The target was the PTS EIIA type-2 domain-containing protein from a Chthoniobacterales bacterium.

Target sequence: MSALLSEILDPKLVILELREETAAEAILEIVERLRDHGLVQDYYRLADAVMEREGRTSTNTGEGVAFPHARTDLVDRIILGIGRSTAGIRFGHSKDLVHLIFLVGVPQRRVTDYLVCVGALARVVKEKTRRDALMAATTAEEFVEQLREGAHLVE

Starting minibinder sequence: VTRQELPPSRKRAAAHQAWKDVKDLYRQIIKDGANPGLAESFKNQLKEEMRLALEEDDEEEAQ

Backbone model:
């Protein structure tokens, strides 16, 4: 069983309340957090790659969650940054707001890692009880614990 | 040095499991009465990315 999500989850990479109000600004805010913790050097290029990919076809799921991402060799392993917005952020032209943003950077040869990560996150966010717990978390540590439990739960 | 997280056969199984999880999310979004167009778009995006991952695995096994 893959423990990939458990290995890349880090409370330091969770922004419990995004300051920015647009998708592009929120993506940059998350990417800057990744840079601040040494996970990406050329953060402008990563943010540009993520925004360009999102602009082609939005990753807004319609359930308050989005997975903006880039397959890029600007990173040498999969990285995950997370942002939460109580008010919600528009992704694309839809009026369905996004409250939970899971930003993924993945090397081009590691696309399977991206799929495993998103699959694990999908198991969490399909459950309204889990989405509500993520929105109610008061610390990054609590937020990450909800993800670990919901992704499974199998330890 | 081997940087592989999973052997190739385990990668394929992991990709198929991830696809099942995404389909389950899609089905739940539909049951919730949320935006079916966005849900279908996301599902189709992940399906295409799974195809890419499986192509890469096939190329590695063929070498």
């Amino acid at each position: 069983m893959s423990a990939l999500l458990s290995e890349i989850l880090d409370p330091k990479l969770v922004i419990l309340e995004l300051r920015e109000e647009t998708a592009a600004e929120a993506i940059l805010e998350i990417v800057e957090r990744l840079r601040d913790h040494g996970l990406v050097q050329d953060y402008y290029r990563l943010a540009d790659a993520v925004m360009e990919r999102e602009g082609r076809t939005s990753t807004n799921t319609g359930e308050g969650v989005a997975f903006p991402h880039a397959r890029t060799d600007l990173v040498d392993r999969i990285i995950l940054g997370i942002g939460r917005s109580t008010a919600g952020i528009r992704f694309g032209h839809s009026k369905d707001l996004v409250h939970l943003i899971f930003l993924v950077g993945v090397p081009q040869r590691r696309v399977t890692d991206y799929l495993v990560c998103v699959g694990a996150l999908a198991r969490v966010v399909k459950e309204k009880t889990r989405r509500d717990a993520l929105m109610a978390a008061t610390t990054a540590e609590e937020f990450v614990e909800q993800l670990r439990e919901g992704a499974h739960l199998v330890e | 040095v081997t940087r592989q997280e999973l052997p190739p056969s385990r990668k394929r199984a992991a990709a198929h499991q991830a696809w099942k999880d995404v389909k389950d999310l899609y089905r739940q979004i539909i049951k919730d009465g949320a935006n079916p167009g966005l849900a279908e778009s996301f599902k189709n995006q992940l399906k295409e990315e799974m195809r890419l991952a499986l192509e890469e695995d096939d190329e590695e096994e063929a070498q």

However plausible they seem, all structures and binding effects described here were computed rather than measured.

## Candidate 1: L25F

With L25F, the binder was predicted to bind the target better. Leu25, in the binder's first helix, lay against the target's Ala122, Val125 and Lys126. The larger phenylalanine kept those neighbours and also reached target Thr61, probably filling the patch more completely. In the binder's central loop, the backbones of Ala34 and Asn35 gained hydrogen bonds to target Glu63 and Gly62, respectively. This candidate became the baseline.

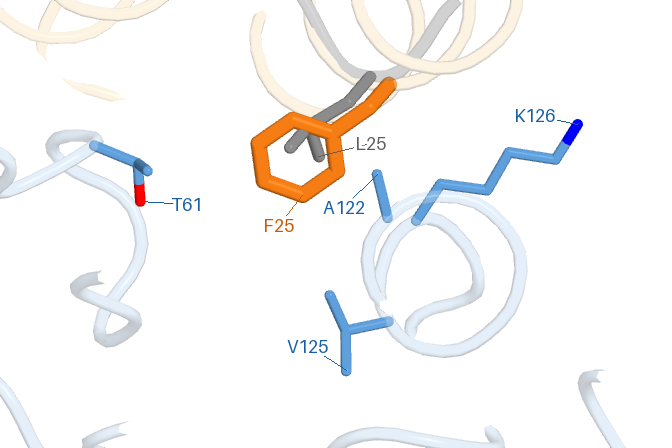
L25F, with the old side chain in gray, the new one in orange, and target Thr61, Ala122, Val125 and Lys126 in blue. In every panel, a dashed line is a polar contact in that particular model; the text counts only contacts that most of the models share.

## Candidate 2: D21E

The D21E variant was expected to keep the baseline's affinity. Asp21, in the binder's first helix, touched target Gly119 and formed a salt bridge with Arg123. Glutamate preserved both interactions, so its extra length apparently offered little, and the baseline stayed unchanged.

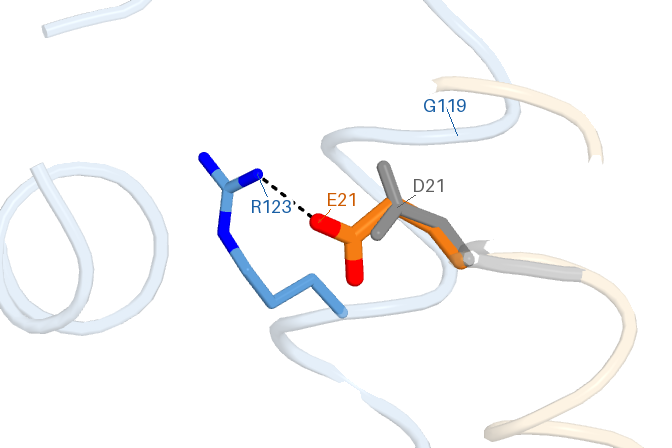
D21E beside target Gly119 and Arg123.

## Candidate 3: Q45S

Against the target, the modelled Q45S variant performed on par with the baseline. Gln45, in the binder's second helix, hydrogen-bonded to the target's Arg53 and Ser58 backbone while resting against its Thr57. The shorter serine retained only the Arg53 bond, suggesting that the other contacts contributed little. The mutation was not kept.

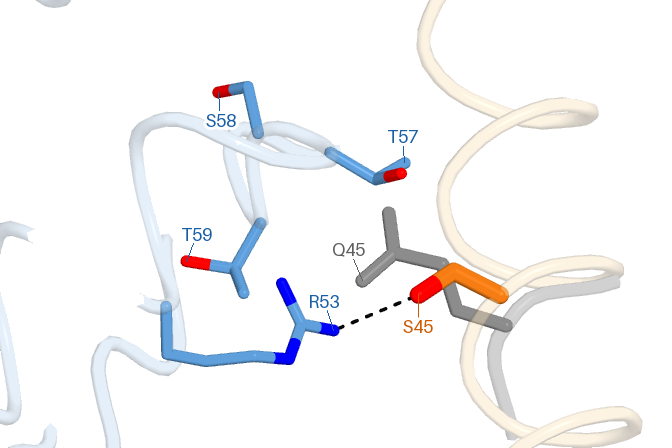
Q45S with target Arg53, Thr57, Ser58 and Thr59.

## Candidate 4: L38R

The predicted effect of L38R on target engagement was a large reduction. Leu38, early in the binder's second helix, sat against target Gly62 and Asp96. Arginine made a salt bridge with that aspartate and a hydrogen bond to target Ser94, but binder Asn35 lost its hold on Gly62 and Asp96. The new charge pair seemingly could not repay the disturbed packing and loop contacts, so leucine stayed.

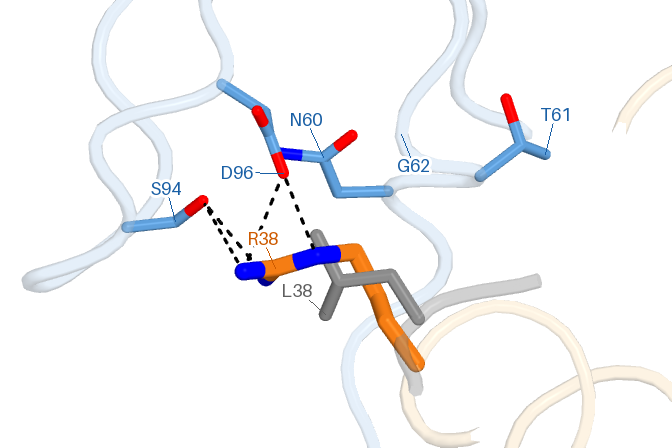
L38R among target Asn60, Gly62, Ser94 and Asp96.

## Candidate 5: D21H

With D21H, the binder was predicted to bind about as well as the baseline. Histidine lay against target Gly119 and Arg123 without the salt bridge that aspartate had made. That charge pair therefore looked dispensable, although histidine brought no advantage and was not adopted.

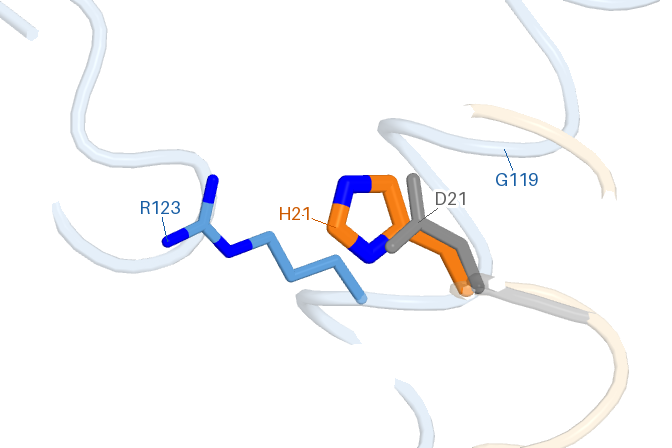
D21H next to target Gly119 and Arg123.

## Candidate 6: G33Y

The G33Y variant was expected to lose much of its affinity and was dropped. Gly33, in the binder's central loop, only grazed target Glu63. The tyrosine variant could not be placed reliably on the target, leaving no new contacts to interpret. Glycine permits backbone angles that other residues resist, and this turn may have needed them.

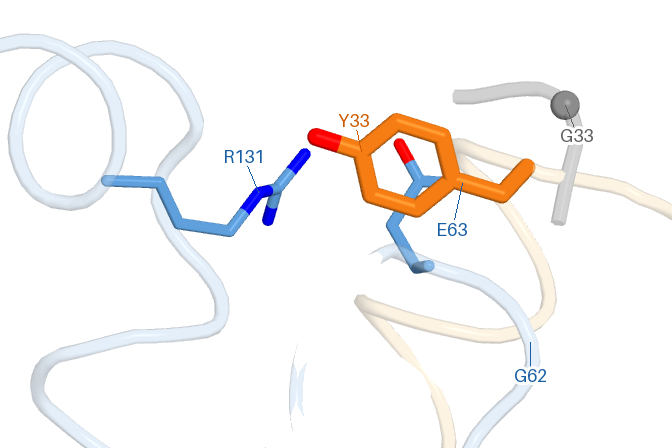
G33Y overlaid on the baseline's pose, near target Gly62, Glu63 and Arg131.

## Candidate 7: Q28V

Against the target, Q28V performed far worse than the baseline in the predictions. Gln28, in the binder's first helix, leaned on target Lys126, as did valine. Binder Asp24 gained a salt bridge to that lysine, while binder Asn35 lost its backbone bond to target Gly62. The contacts did not clearly explain so large a loss, though valine's low helix preference may have contributed. Glutamine was retained.

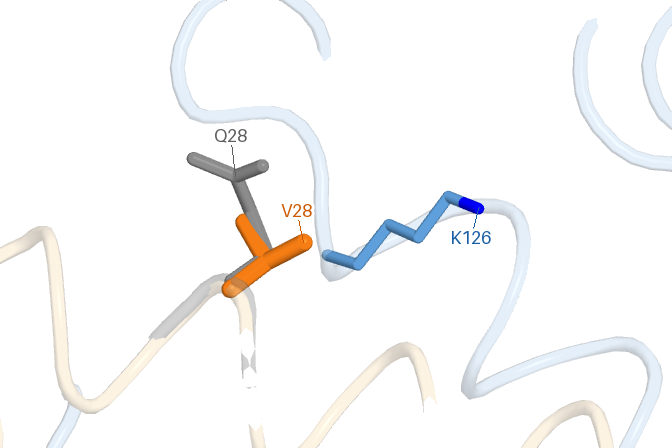
Q28V alongside target Lys126.

## Candidate 8: E5W

Computed target engagement with E5W was comparable to the baseline. Glu5, in the binder's N-terminal loop, had no lasting contact with the target, and neither did tryptophan. A large hydrophobic side chain apparently added nothing without a surface to settle on, and it was not carried forward.

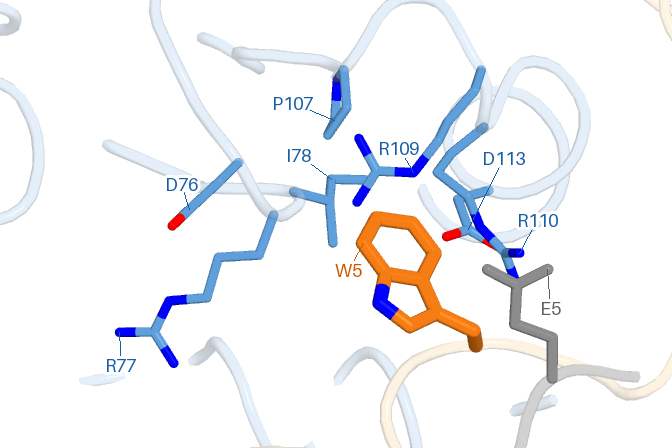
E5W with target residues including Arg77, Pro107, Arg109, Arg110 and Asp113.

## Candidate 9: F25D

With F25D, the binder was predicted to bind far worse. The mutation removed the ring that had covered target Thr61, Ala122, Val125 and Lys126, and no dependable bound arrangement emerged. A short, charged side chain was probably costly to bury against this largely nonpolar surface. The binder kept Phe25.

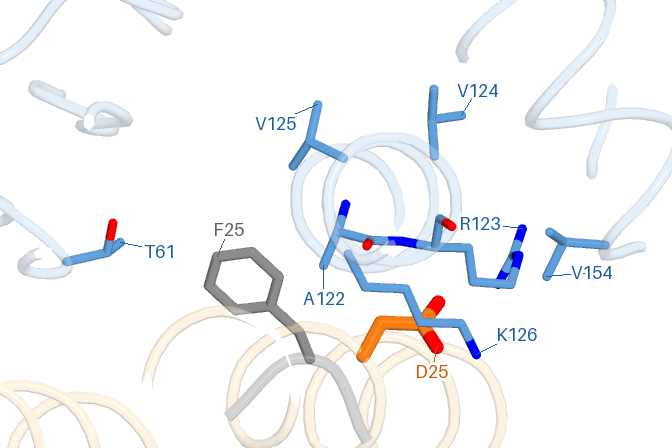
F25D superimposed on the baseline's pose, facing target Thr61, Ala122, Val125 and Lys126.

## Candidate 10: E49Y

The E49Y variant was expected to suffer a large loss of affinity and was set aside. Glu49, in the binder's second helix, had formed a salt bridge with target Arg53 and a hydrogen bond to target His69. With tyrosine, the binder's placement became uncertain. Lost charge, added bulk or both could have been responsible.

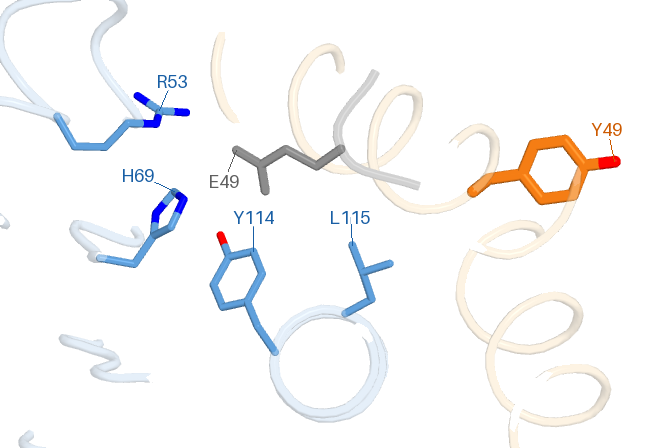
E49Y laid onto the baseline's pose, with target Arg53, His69, Tyr114 and Leu115.

## Candidate 11: R3F

Against the target, the modelled R3F variant outperformed the baseline. Arg3, in the binder's N-terminal loop, had found no stable partner. Phenylalanine nestled against target Ala3, Leu4 and Val116, and its backbone hydrogen-bonded to target Glu7. The ring probably anchored the loose segment on a hydrophobic patch. Elsewhere, binder Glu49 gained a salt bridge with target Arg71. R3F/L25F became the baseline.

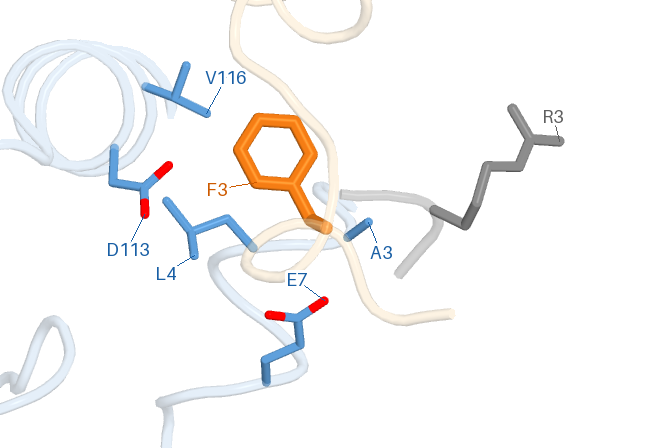
R3F, with the previous binder laid onto the new pose, near target Ala3, Leu4, Glu7 and Val116.

## Candidate 12: G33Q

The computed effect of G33Q was sharply reduced target engagement. Where binder Gly33 had just brushed target Glu63, glutamine yielded no trustworthy complex. Since a flexible polar residue fared as poorly as an aromatic one, the loop probably depended on glycine's small size or backbone freedom. Glycine remained.

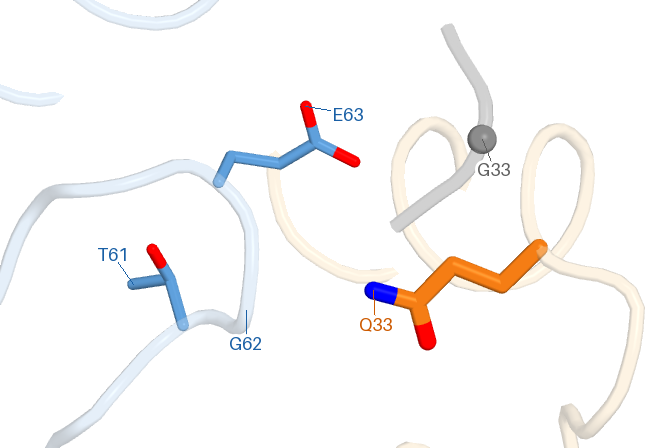
G33Q near target Thr61, Gly62 and Glu63.

## Candidate 13: A39S

With A39S, binding was predicted to be far weaker. Ala39, in the binder's second helix, shared a backbone hydrogen bond with target Thr61, whereas serine bonded to that backbone through its side chain. Despite new contacts farther along the helix, binder Ala34 and Asn35 lost their backbone bonds to target Glu63 and Gly62. The hydroxyl may have shifted a closely fitted junction, and the mutation was rejected.

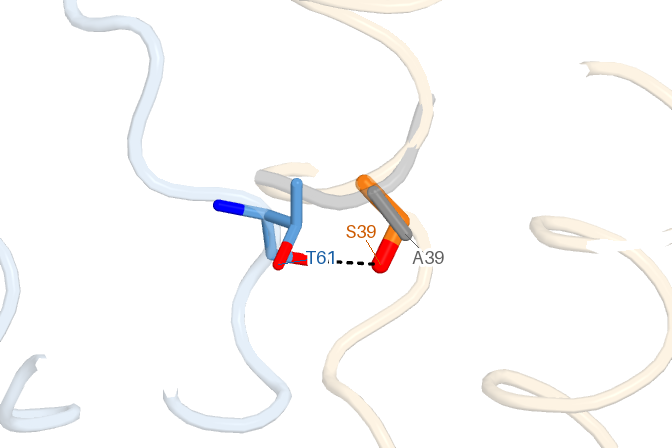
A39S beside target Thr61.

## Candidate 14: D21N

The D21N variant was expected to match the baseline's affinity. Asparagine gave up the salt bridge with target Arg123 but still touched it, and hydrogen-bonded to the backbone of target Gly119. As with histidine, a negative charge seemed optional here. The baseline kept aspartate.

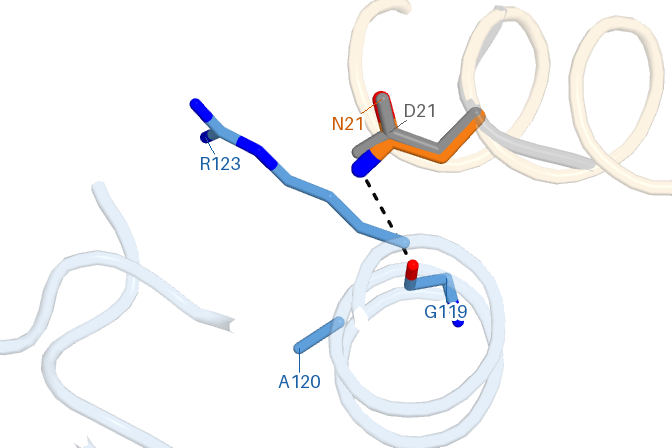
D21N with target Gly119, Ala120 and Arg123.

## Candidate 15: E49D

Against the target, E49D was predicted to perform worse than the baseline. Binder Glu49 now paired with target Arg71 and lay against target Tyr114, but aspartate scarcely reached either. Binder Asn35 also lost its hydrogen bonds to target Gly62 and Asp96. Because the charge was unchanged, side-chain length appeared to matter, and glutamate stayed.

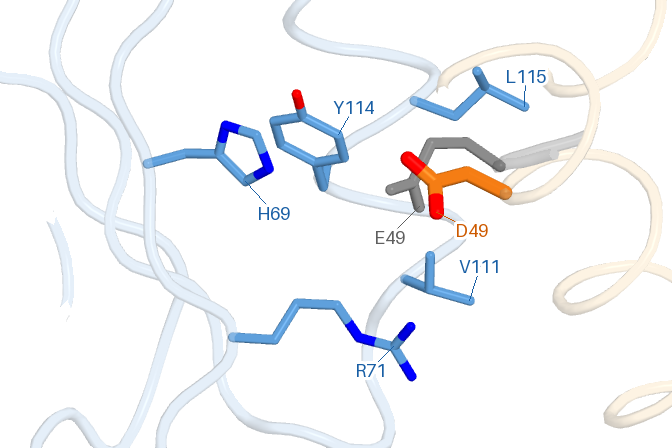
E49D among target His69, Arg71, Val111 and Tyr114.

## Candidate 16: A34G

A34G left predicted target engagement about level with the baseline. Ala34, in the binder's central loop, had touched target Glu63 and bonded to it through the backbone, while glycine made no persistent contact. Either those interactions mattered little, or gains elsewhere, such as binder Phe25 reaching Glu63, offset them. Alanine was retained.

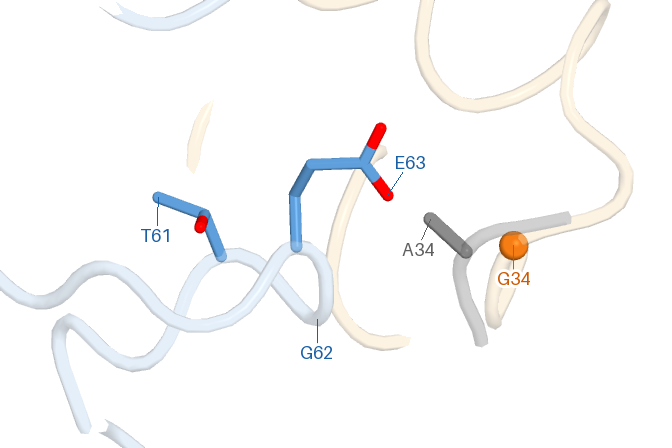
A34G next to target Thr61, Gly62 and Glu63.

## Candidate 17: D57I

With D57I, the binder was predicted to bind better. Asp57, late in the binder's second helix, had not engaged the target consistently. Isoleucine settled against target Thr112, which binder Phe3 and Ala53 now also contacted. The nonpolar side chain plausibly suited the threonine's methyl group and helped seat this end of the helix. The mutation was kept.

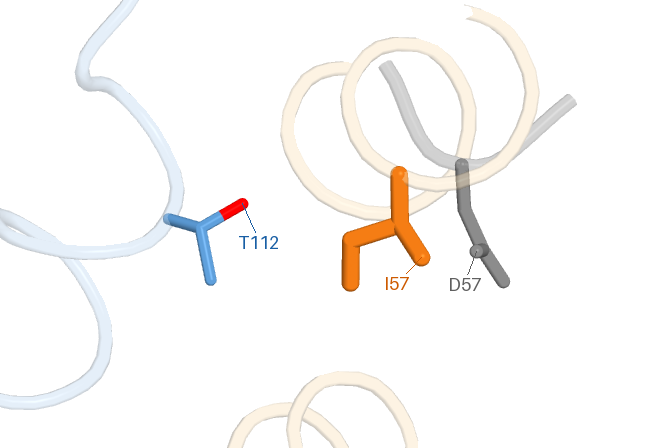
D57I beside target Thr112.

## What the predictions favored

The best design was R3F/L25F/D57I, predicted to bind far better than the starting sequence, with a confidently modelled interface.

Final sequence: VTFQELPPSRKRAAAHQAWKDVKDFYRQIIKDGANPGLAESFKNQLKEEMRLALEEIDEEEAQ

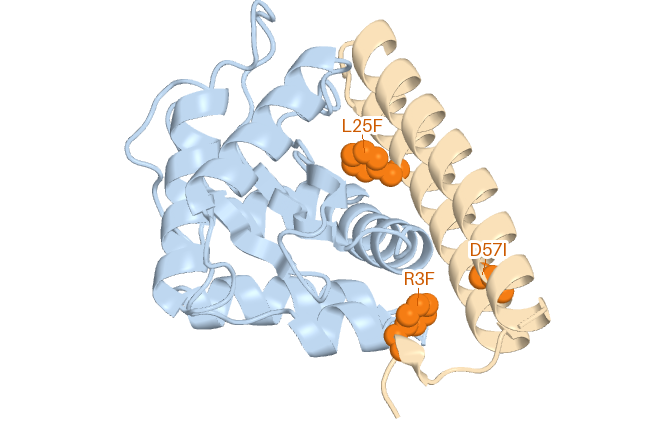
The whole final complex, with the target in pale blue, the binder in pale orange and the mutated side chains as orange spheres.

The predictions favored hydrophobic side chains where the target offered them a surface: binder Phe25 on the target's Ala122 and Val125 patch, Phe3 on its Leu4 and Val116, and Ile57 on its Thr112. They also preferred the reach of glutamate at binder position 49, near target Arg53 and Arg71, over aspartate or tyrosine.

Around the target's Thr61 to Glu63 loop, they favored keeping the binder's Gln28, flexible Gly33, nonpolar Leu38 and small Ala39. Loss of the backbone bond between binder Asn35 and target Gly62 repeatedly accompanied weaker predicted binding, although no mutation isolated its role. The binder changes to avoid were aspartate at 25, valine at 28, larger residues at 33, arginine at 38 and serine at 39. Positions 5, 21, 34 and 45 tolerated the substitutions tried, with no predicted benefit.